The nanobody in this tutorial covers a mostly helical surface of a DUF1858 domain-containing protein from the Parcubacteria group, where aromatic and aliphatic side chains lie alongside charged ones. Every structure and every change in binding described here comes from computation, not experiment.

The target sequence: MTIKKSKLKNKITKDMLLGNIAQQYPEVGEFLKEAYGLQCIGCFANVIDSFEAGMRVHGYKDKDITMALKLVNALL

The starting nanobody: QVQLQESGGGLVQPGGSLRLSCAASGSTSYIRAMGWYRQVPGKERELVATILRSSRAGFADSARGRFTISRGNAKNTVYLQMNNLKPEDTAVYYCWSLWITGGAYDTWGQGTQVTVSS

Residues are numbered sequentially along each chain, without an antibody numbering scheme. Each candidate carries one mutation in the binder and is compared with the template, the best design so far.

Problem: What does Leu98Gln, in CDR3, do to the starting design?

Solution: It ranks far worse. Leu98 rests against the target's Tyr36, whereas the glutamine version cannot be placed on the target with confidence. A polar amide is probably a poor substitute for hydrocarbon beside this ring.

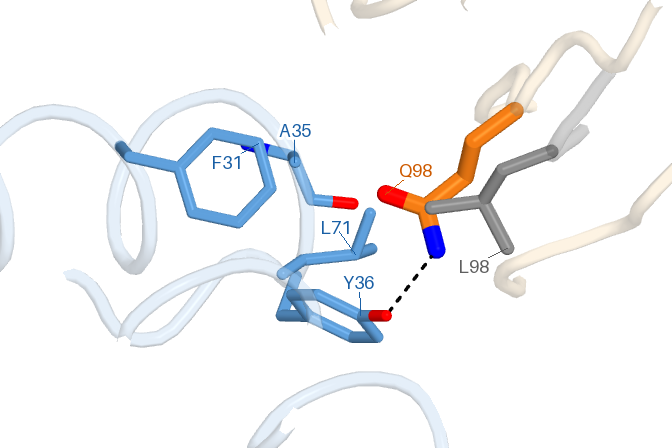
Leu98Gln near the target's Phe31, Ala35, Tyr36 and Leu71, with the old side chain gray, the new one orange and target residues blue. The close-ups each come from a single predicted structure, whose polar contacts are dashed; the discussion ignores those that don't recur across predictions.

Problem: How does Phe59Tyr fare in CDR2?

Solution: The candidate is a poorer predicted binder. Phe59 forms a backbone-to-backbone hydrogen bond with the target's Ala74, which Tyr59 only grazes. The added hydroxyl may nudge the backbone out of position, and new contacts from binder Leu52 and Ile100 do not compensate.

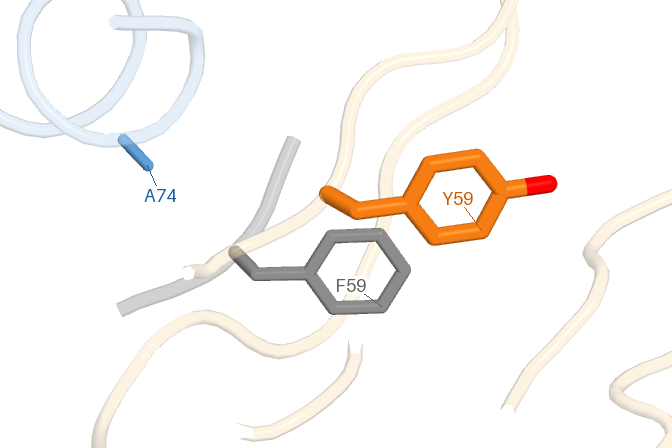
Phe59Tyr beside the target's Ala74.

Problem: Ser55Asp puts a negative charge in CDR2. What follows?

Solution: The mutation is predicted to improve binding, and Asp55 enters the template. Neither serine nor aspartate keeps a lasting hold on the target, so contacts do not explain the gain.

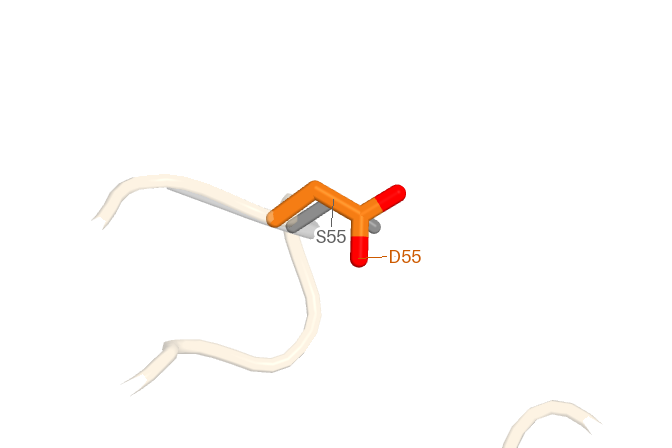
Ser55Asp, with no target residue near enough to draw.

Problem: What happens when CDR3 takes an aromatic ring through Leu98Phe?

Solution: The candidate is far inferior by the score. Leucine's contact with the target's Tyr36 gives way to a complex that cannot be modelled reliably. Since glutamine also fares badly, this spot seems to need leucine's size and shape as well as its nonpolar character.

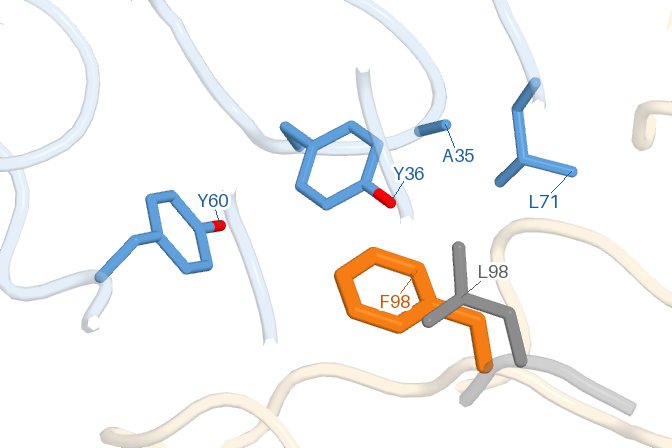
Leu98Phe among the target's Ala35, Tyr36, Tyr60 and Leu71.

Problem: What is the effect of Met34Ile in CDR1?

Solution: It ranks better, so the template now carries Ile34 along with Asp55. Neither side chain consistently meets the target. Isoleucine might steady the nanobody's own fold, but the contacts offer no explanation.

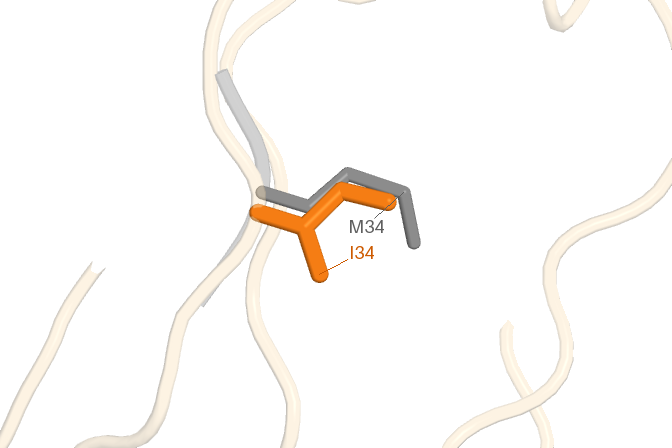
Met34Ile, with no target residue within drawing range.

Problem: Arg32Asn shortens a CDR1 side chain and removes its charge. How does it compare?

Solution: It is predicted to weaken binding. Both residues lie against the target's Ala35, but binder Tyr37 loses target Met67, and binder Ala104 loses a backbone hydrogen bond to target Lys63. Binder Leu47 and Arg56 gain contacts, so the cost may come from a less favorable seating overall.

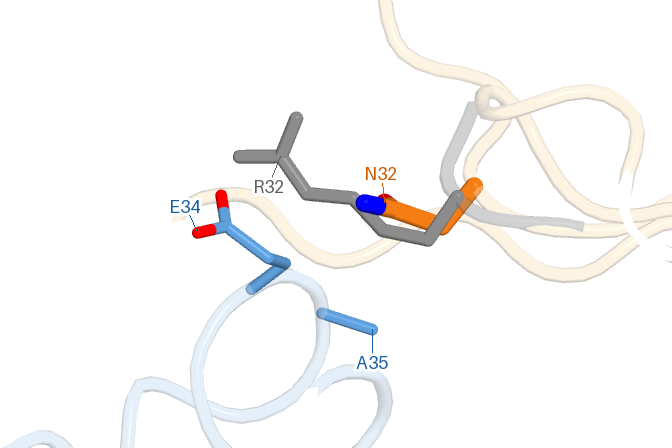
Arg32Asn beside the target's Glu34 and Ala35.

Problem: What comes of making a CDR2 residue nonpolar with Arg56Leu?

Solution: The ranking is about the same, and the template keeps arginine. Arg56 forms a salt bridge with the target's Glu27. Leucine gives that up but still touches Glu27 and also reaches target Leu75. Either the exchange is even or neither interaction counts for much.

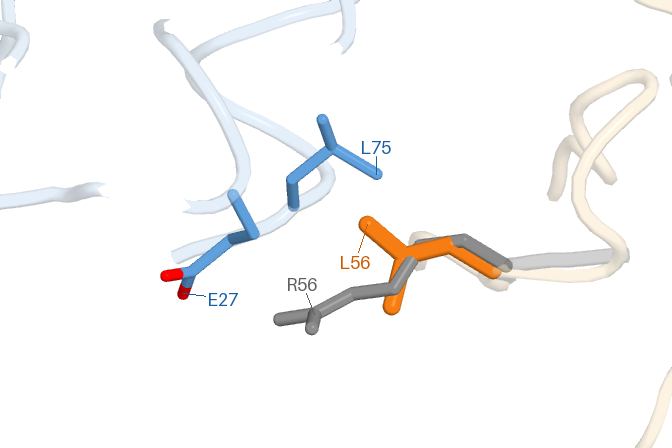
Arg56Leu with the target's Glu27 and Leu75.

Problem: Gly58Leu adds a side chain to CDR2 where there is none. What is the result?

Solution: This is a better predicted binder, and Leu58 joins the template. Glycine only skims the target's Ala74 and Leu75, while leucine nestles against Glu27, Phe31 and Leu75, plausibly covering nonpolar surface that glycine leaves open.

The whole binder also shifts. Its Arg32 gains a hydrogen bond to the backbone of target Ala35, and its Leu47 meets target Ala74 and Leu75. In exchange, binder Tyr37, Thr50 and Leu52 part from target Met67, Leu71 and Leu75, respectively.

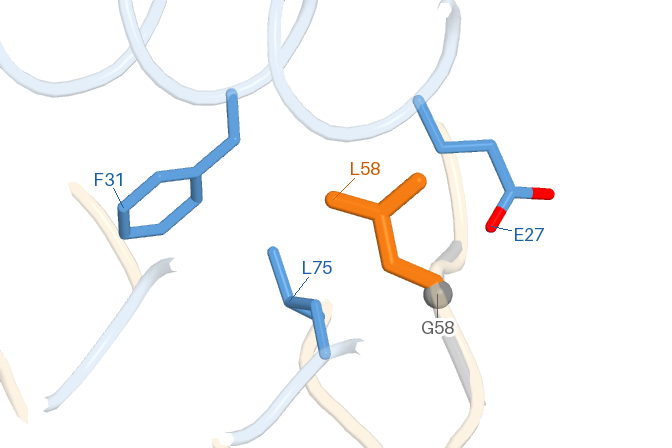
Gly58Leu with the target's Glu27, Phe31 and Leu75, the old binder laid onto the new pose.

Problem: How does a positive charge at the same position, Leu58Arg, perform?

Solution: It is inferior by the score. Arginine keeps the target's Glu27 and Leu75 but misses Phe31, and forms no salt bridge with the glutamate. Binder Arg64 also loses its own bridge to Glu27. Nonpolar contact with the Phe31 ring appears more useful here than charge.

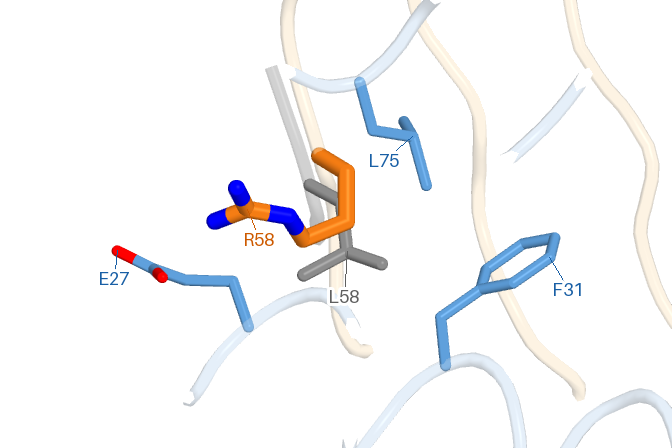
Leu58Arg near the target's Glu27, Phe31 and Leu75.

Problem: What does a bulkier CDR1 residue, Ala33Ile, bring?

Solution: It is predicted to impair binding severely. Alanine just brushes the target's Phe31, whereas isoleucine presses on Phe31 and Ala35. However, binder Leu58 and Arg64 both lose target Glu27, and binder Leu98 loses target Leu71. The extra bulk may prop the surfaces apart, so a local gain in contact can cost more elsewhere.

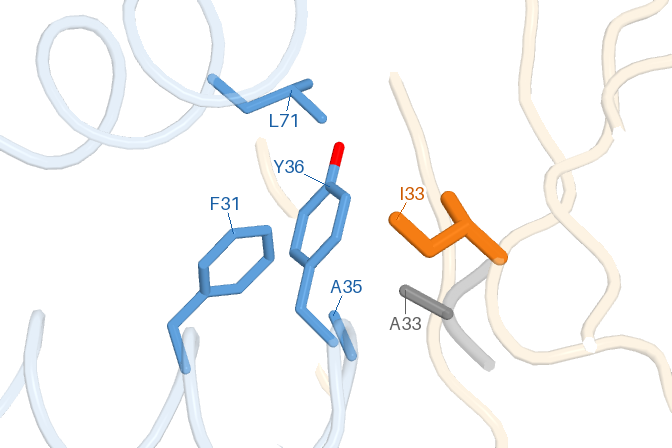
Ala33Ile among the target's Phe31, Ala35, Tyr36 and Leu71.

Problem: Leu58Val trims one carbon from a CDR2 side chain. Where does it rank?

Solution: It ranks far worse. Valine retains the target's Leu75 but loses Glu27 and Phe31. It is shorter and branches closer to the backbone, so it probably cannot span the patch. Like arginine, it lacks leucine's contact with Phe31.

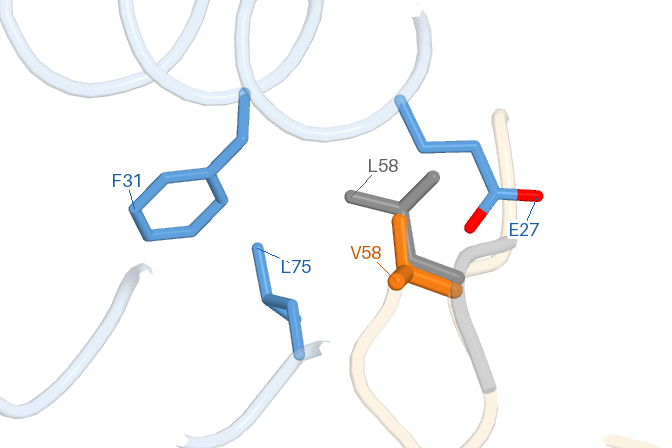
Leu58Val with the target's Glu27, Phe31 and Leu75.

Problem: What happens with Arg56Lys, which keeps the charge?

Solution: Predicted binding is essentially unchanged, and Arg56 stays. In the current template, arginine leans on the target's Glu30 and forms salt bridges with both Glu30 and Glu34. Lysine bridges only to Glu30, suggesting that the second pairing is dispensable.

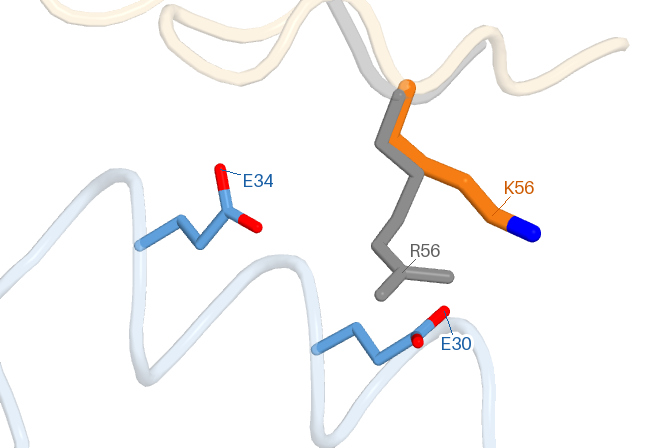
Arg56Lys facing the target's Glu30 and Glu34.

Problem: How does a large ring fare in CDR1, with Arg32Trp?

Solution: The candidate is a far poorer predicted binder. Arg32 lies along the target's Ala35 and hydrogen-bonds to its backbone, while tryptophan yields no dependable binding arrangement. Taken with asparagine, this suggests that the site suits a long, flexible hydrogen-bond donor.

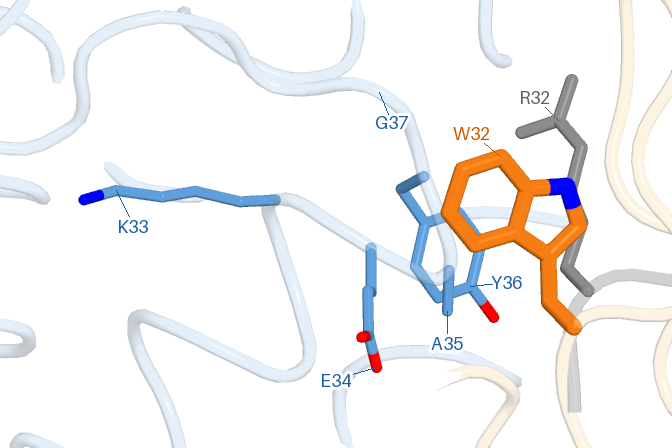
Arg32Trp beside the target's stretch from Lys33 to Gly37.

Problem: Leu52Gly removes a CDR2 side chain. What follows?

Solution: It is predicted to weaken binding greatly. Leu52 sits against the target's Phe31 and Glu34, and without it the binder's placement becomes uncertain. Glycine probably leaves a gap over the ring and may also loosen the loop.

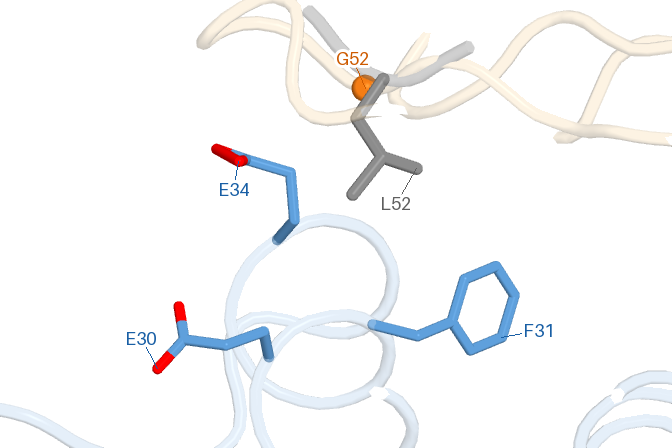
Leu52Gly near the target's Glu30, Phe31 and Glu34.

Problem: What does Tyr105His do in CDR3?

Solution: The two designs are about level by the score, and tyrosine remains. Tyr105 makes only glancing contact with the target's Lys63 and Met67, and histidine makes none that persists. There is apparently little to lose at this edge.

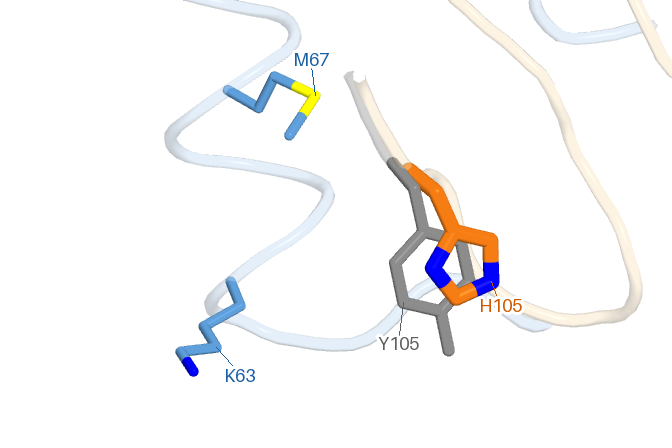
Tyr105His with the target's Lys63 and Met67.

Problem: What is the effect of an aromatic residue in CDR2, through Arg56Tyr?

Solution: It ranks about the same, leaving the template as it is. Tyrosine still rests on the target's Glu30 but gives up the salt bridges to Glu30 and Glu34. Such pairs often contribute little when water can surround the charges, which may be the case here.

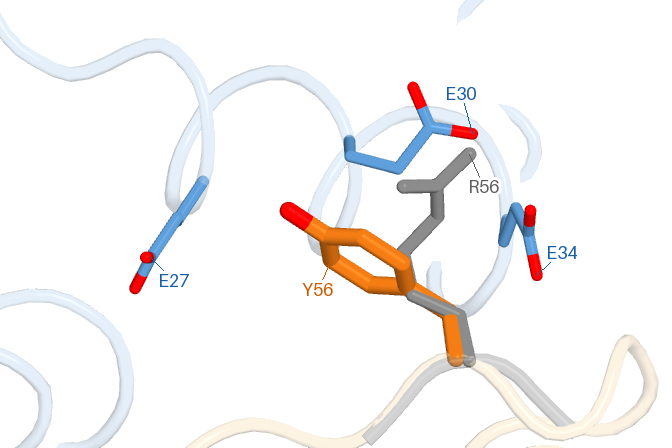
Arg56Tyr near the target's Glu27, Glu30 and Glu34.

Problem: And an aromatic residue in CDR3, through Ile100Tyr?

Solution: This candidate is far inferior by the score. Ile100 fits against the target's Tyr36 and Tyr60, but with tyrosine no trustworthy complex emerges. The longer, rigid side chain may not fit where a compact aliphatic one does.

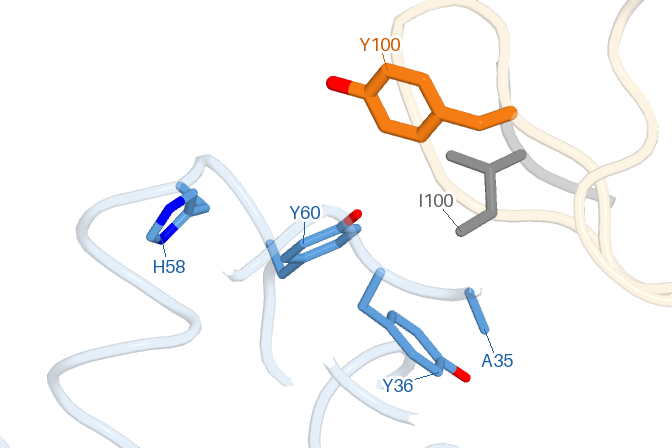
Ile100Tyr among the target's Ala35, Tyr36, His58 and Tyr60.

Problem: How does a neutral amide, Arg56Asn, compare in CDR2?

Solution: It is neither a better nor a poorer predicted binder to any clear degree, so arginine is retained. Asparagine touches and hydrogen-bonds to the target's Glu30 in place of the salt bridges to Glu30 and Glu34. Positive charge again seems optional.

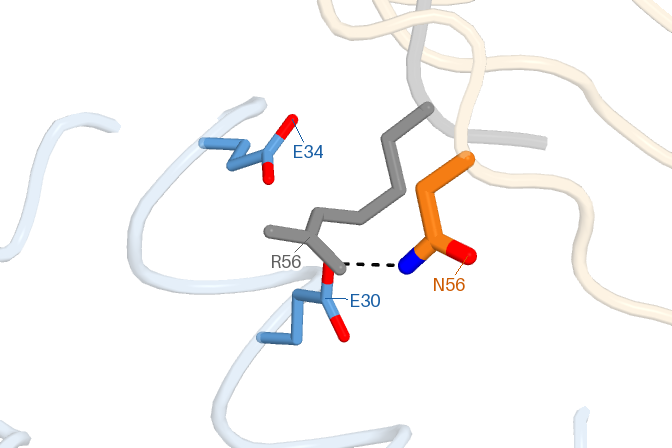
Arg56Asn with the target's Glu30 and Glu34.

Problem: What about a small hydroxyl side chain, with Arg56Ser?

Solution: Predicted binding holds roughly steady, and the template is unaltered. Of arginine's ties to the target's Glu30 and Glu34, serine offers just a hydrogen bond to Glu30. With leucine, lysine, tyrosine and asparagine also making little difference, this position appears indifferent to size and charge.

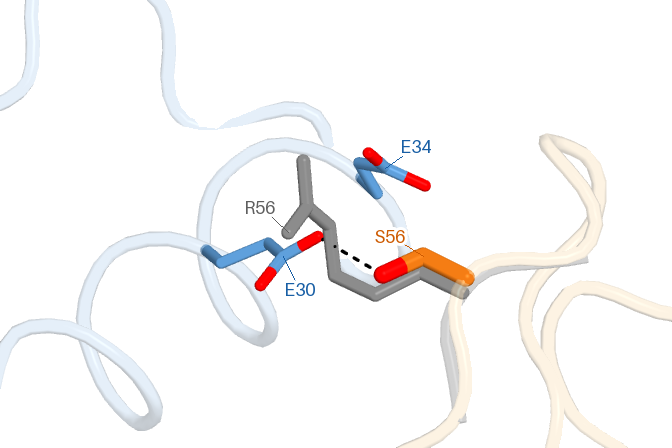
Arg56Ser beside the target's Glu30 and Glu34.

The best design overall carries Met34Ile, Ser55Asp and Gly58Leu. It ranks far better than the start, though its modelled interface is only moderately confident.

Its sequence: QVQLQESGGGLVQPGGSLRLSCAASGSTSYIRAIGWYRQVPGKERELVATILRSDRALFADSARGRFTISRGNAKNTVYLQMNNLKPEDTAVYYCWSLWITGGAYDTWGQGTQVTVSS

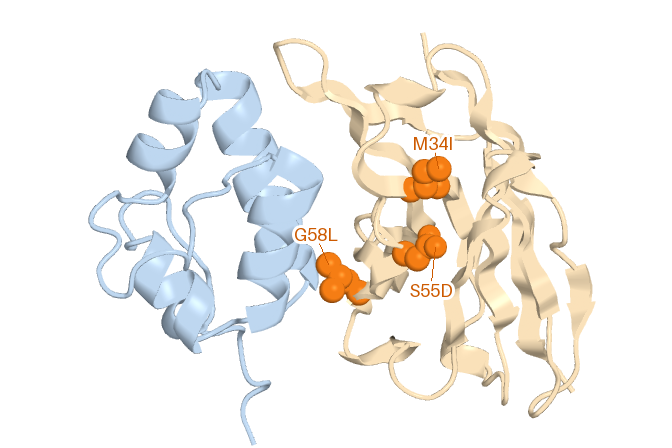
The whole final complex, with the target pale blue, the binder pale orange and side chains that differ from the start as orange spheres.

The predictions favor a binder that covers this target's nonpolar surface with well-fitted aliphatic side chains. Binder Leu52 and Leu58 share the target's Phe31, with Leu58 extending to Leu75, while binder Leu98 and Ile100 share the target's Tyr36 and reach Leu71 and Tyr60, respectively. Binder position 32 does best with arginine, which hydrogen-bonds to the backbone of target Ala35. The binder's Leu47, Ser54, Arg64, Trp96 and Ala104 complete the interface, though none is tested by mutation.

Away from direct contact, the predictions prefer the binder's Ile34 and Asp55 for unclear reasons. Binder position 56 accepts varied chemistry despite its salt bridges, and position 105 tolerates histidine. They disfavor, in the binder, aromatic rings at 32, 98 and 100, extra bulk at 33, tyrosine at 59, shorter side chains at 32, 52 and 58, and polar or charged replacements for the leucines at 58 and 98.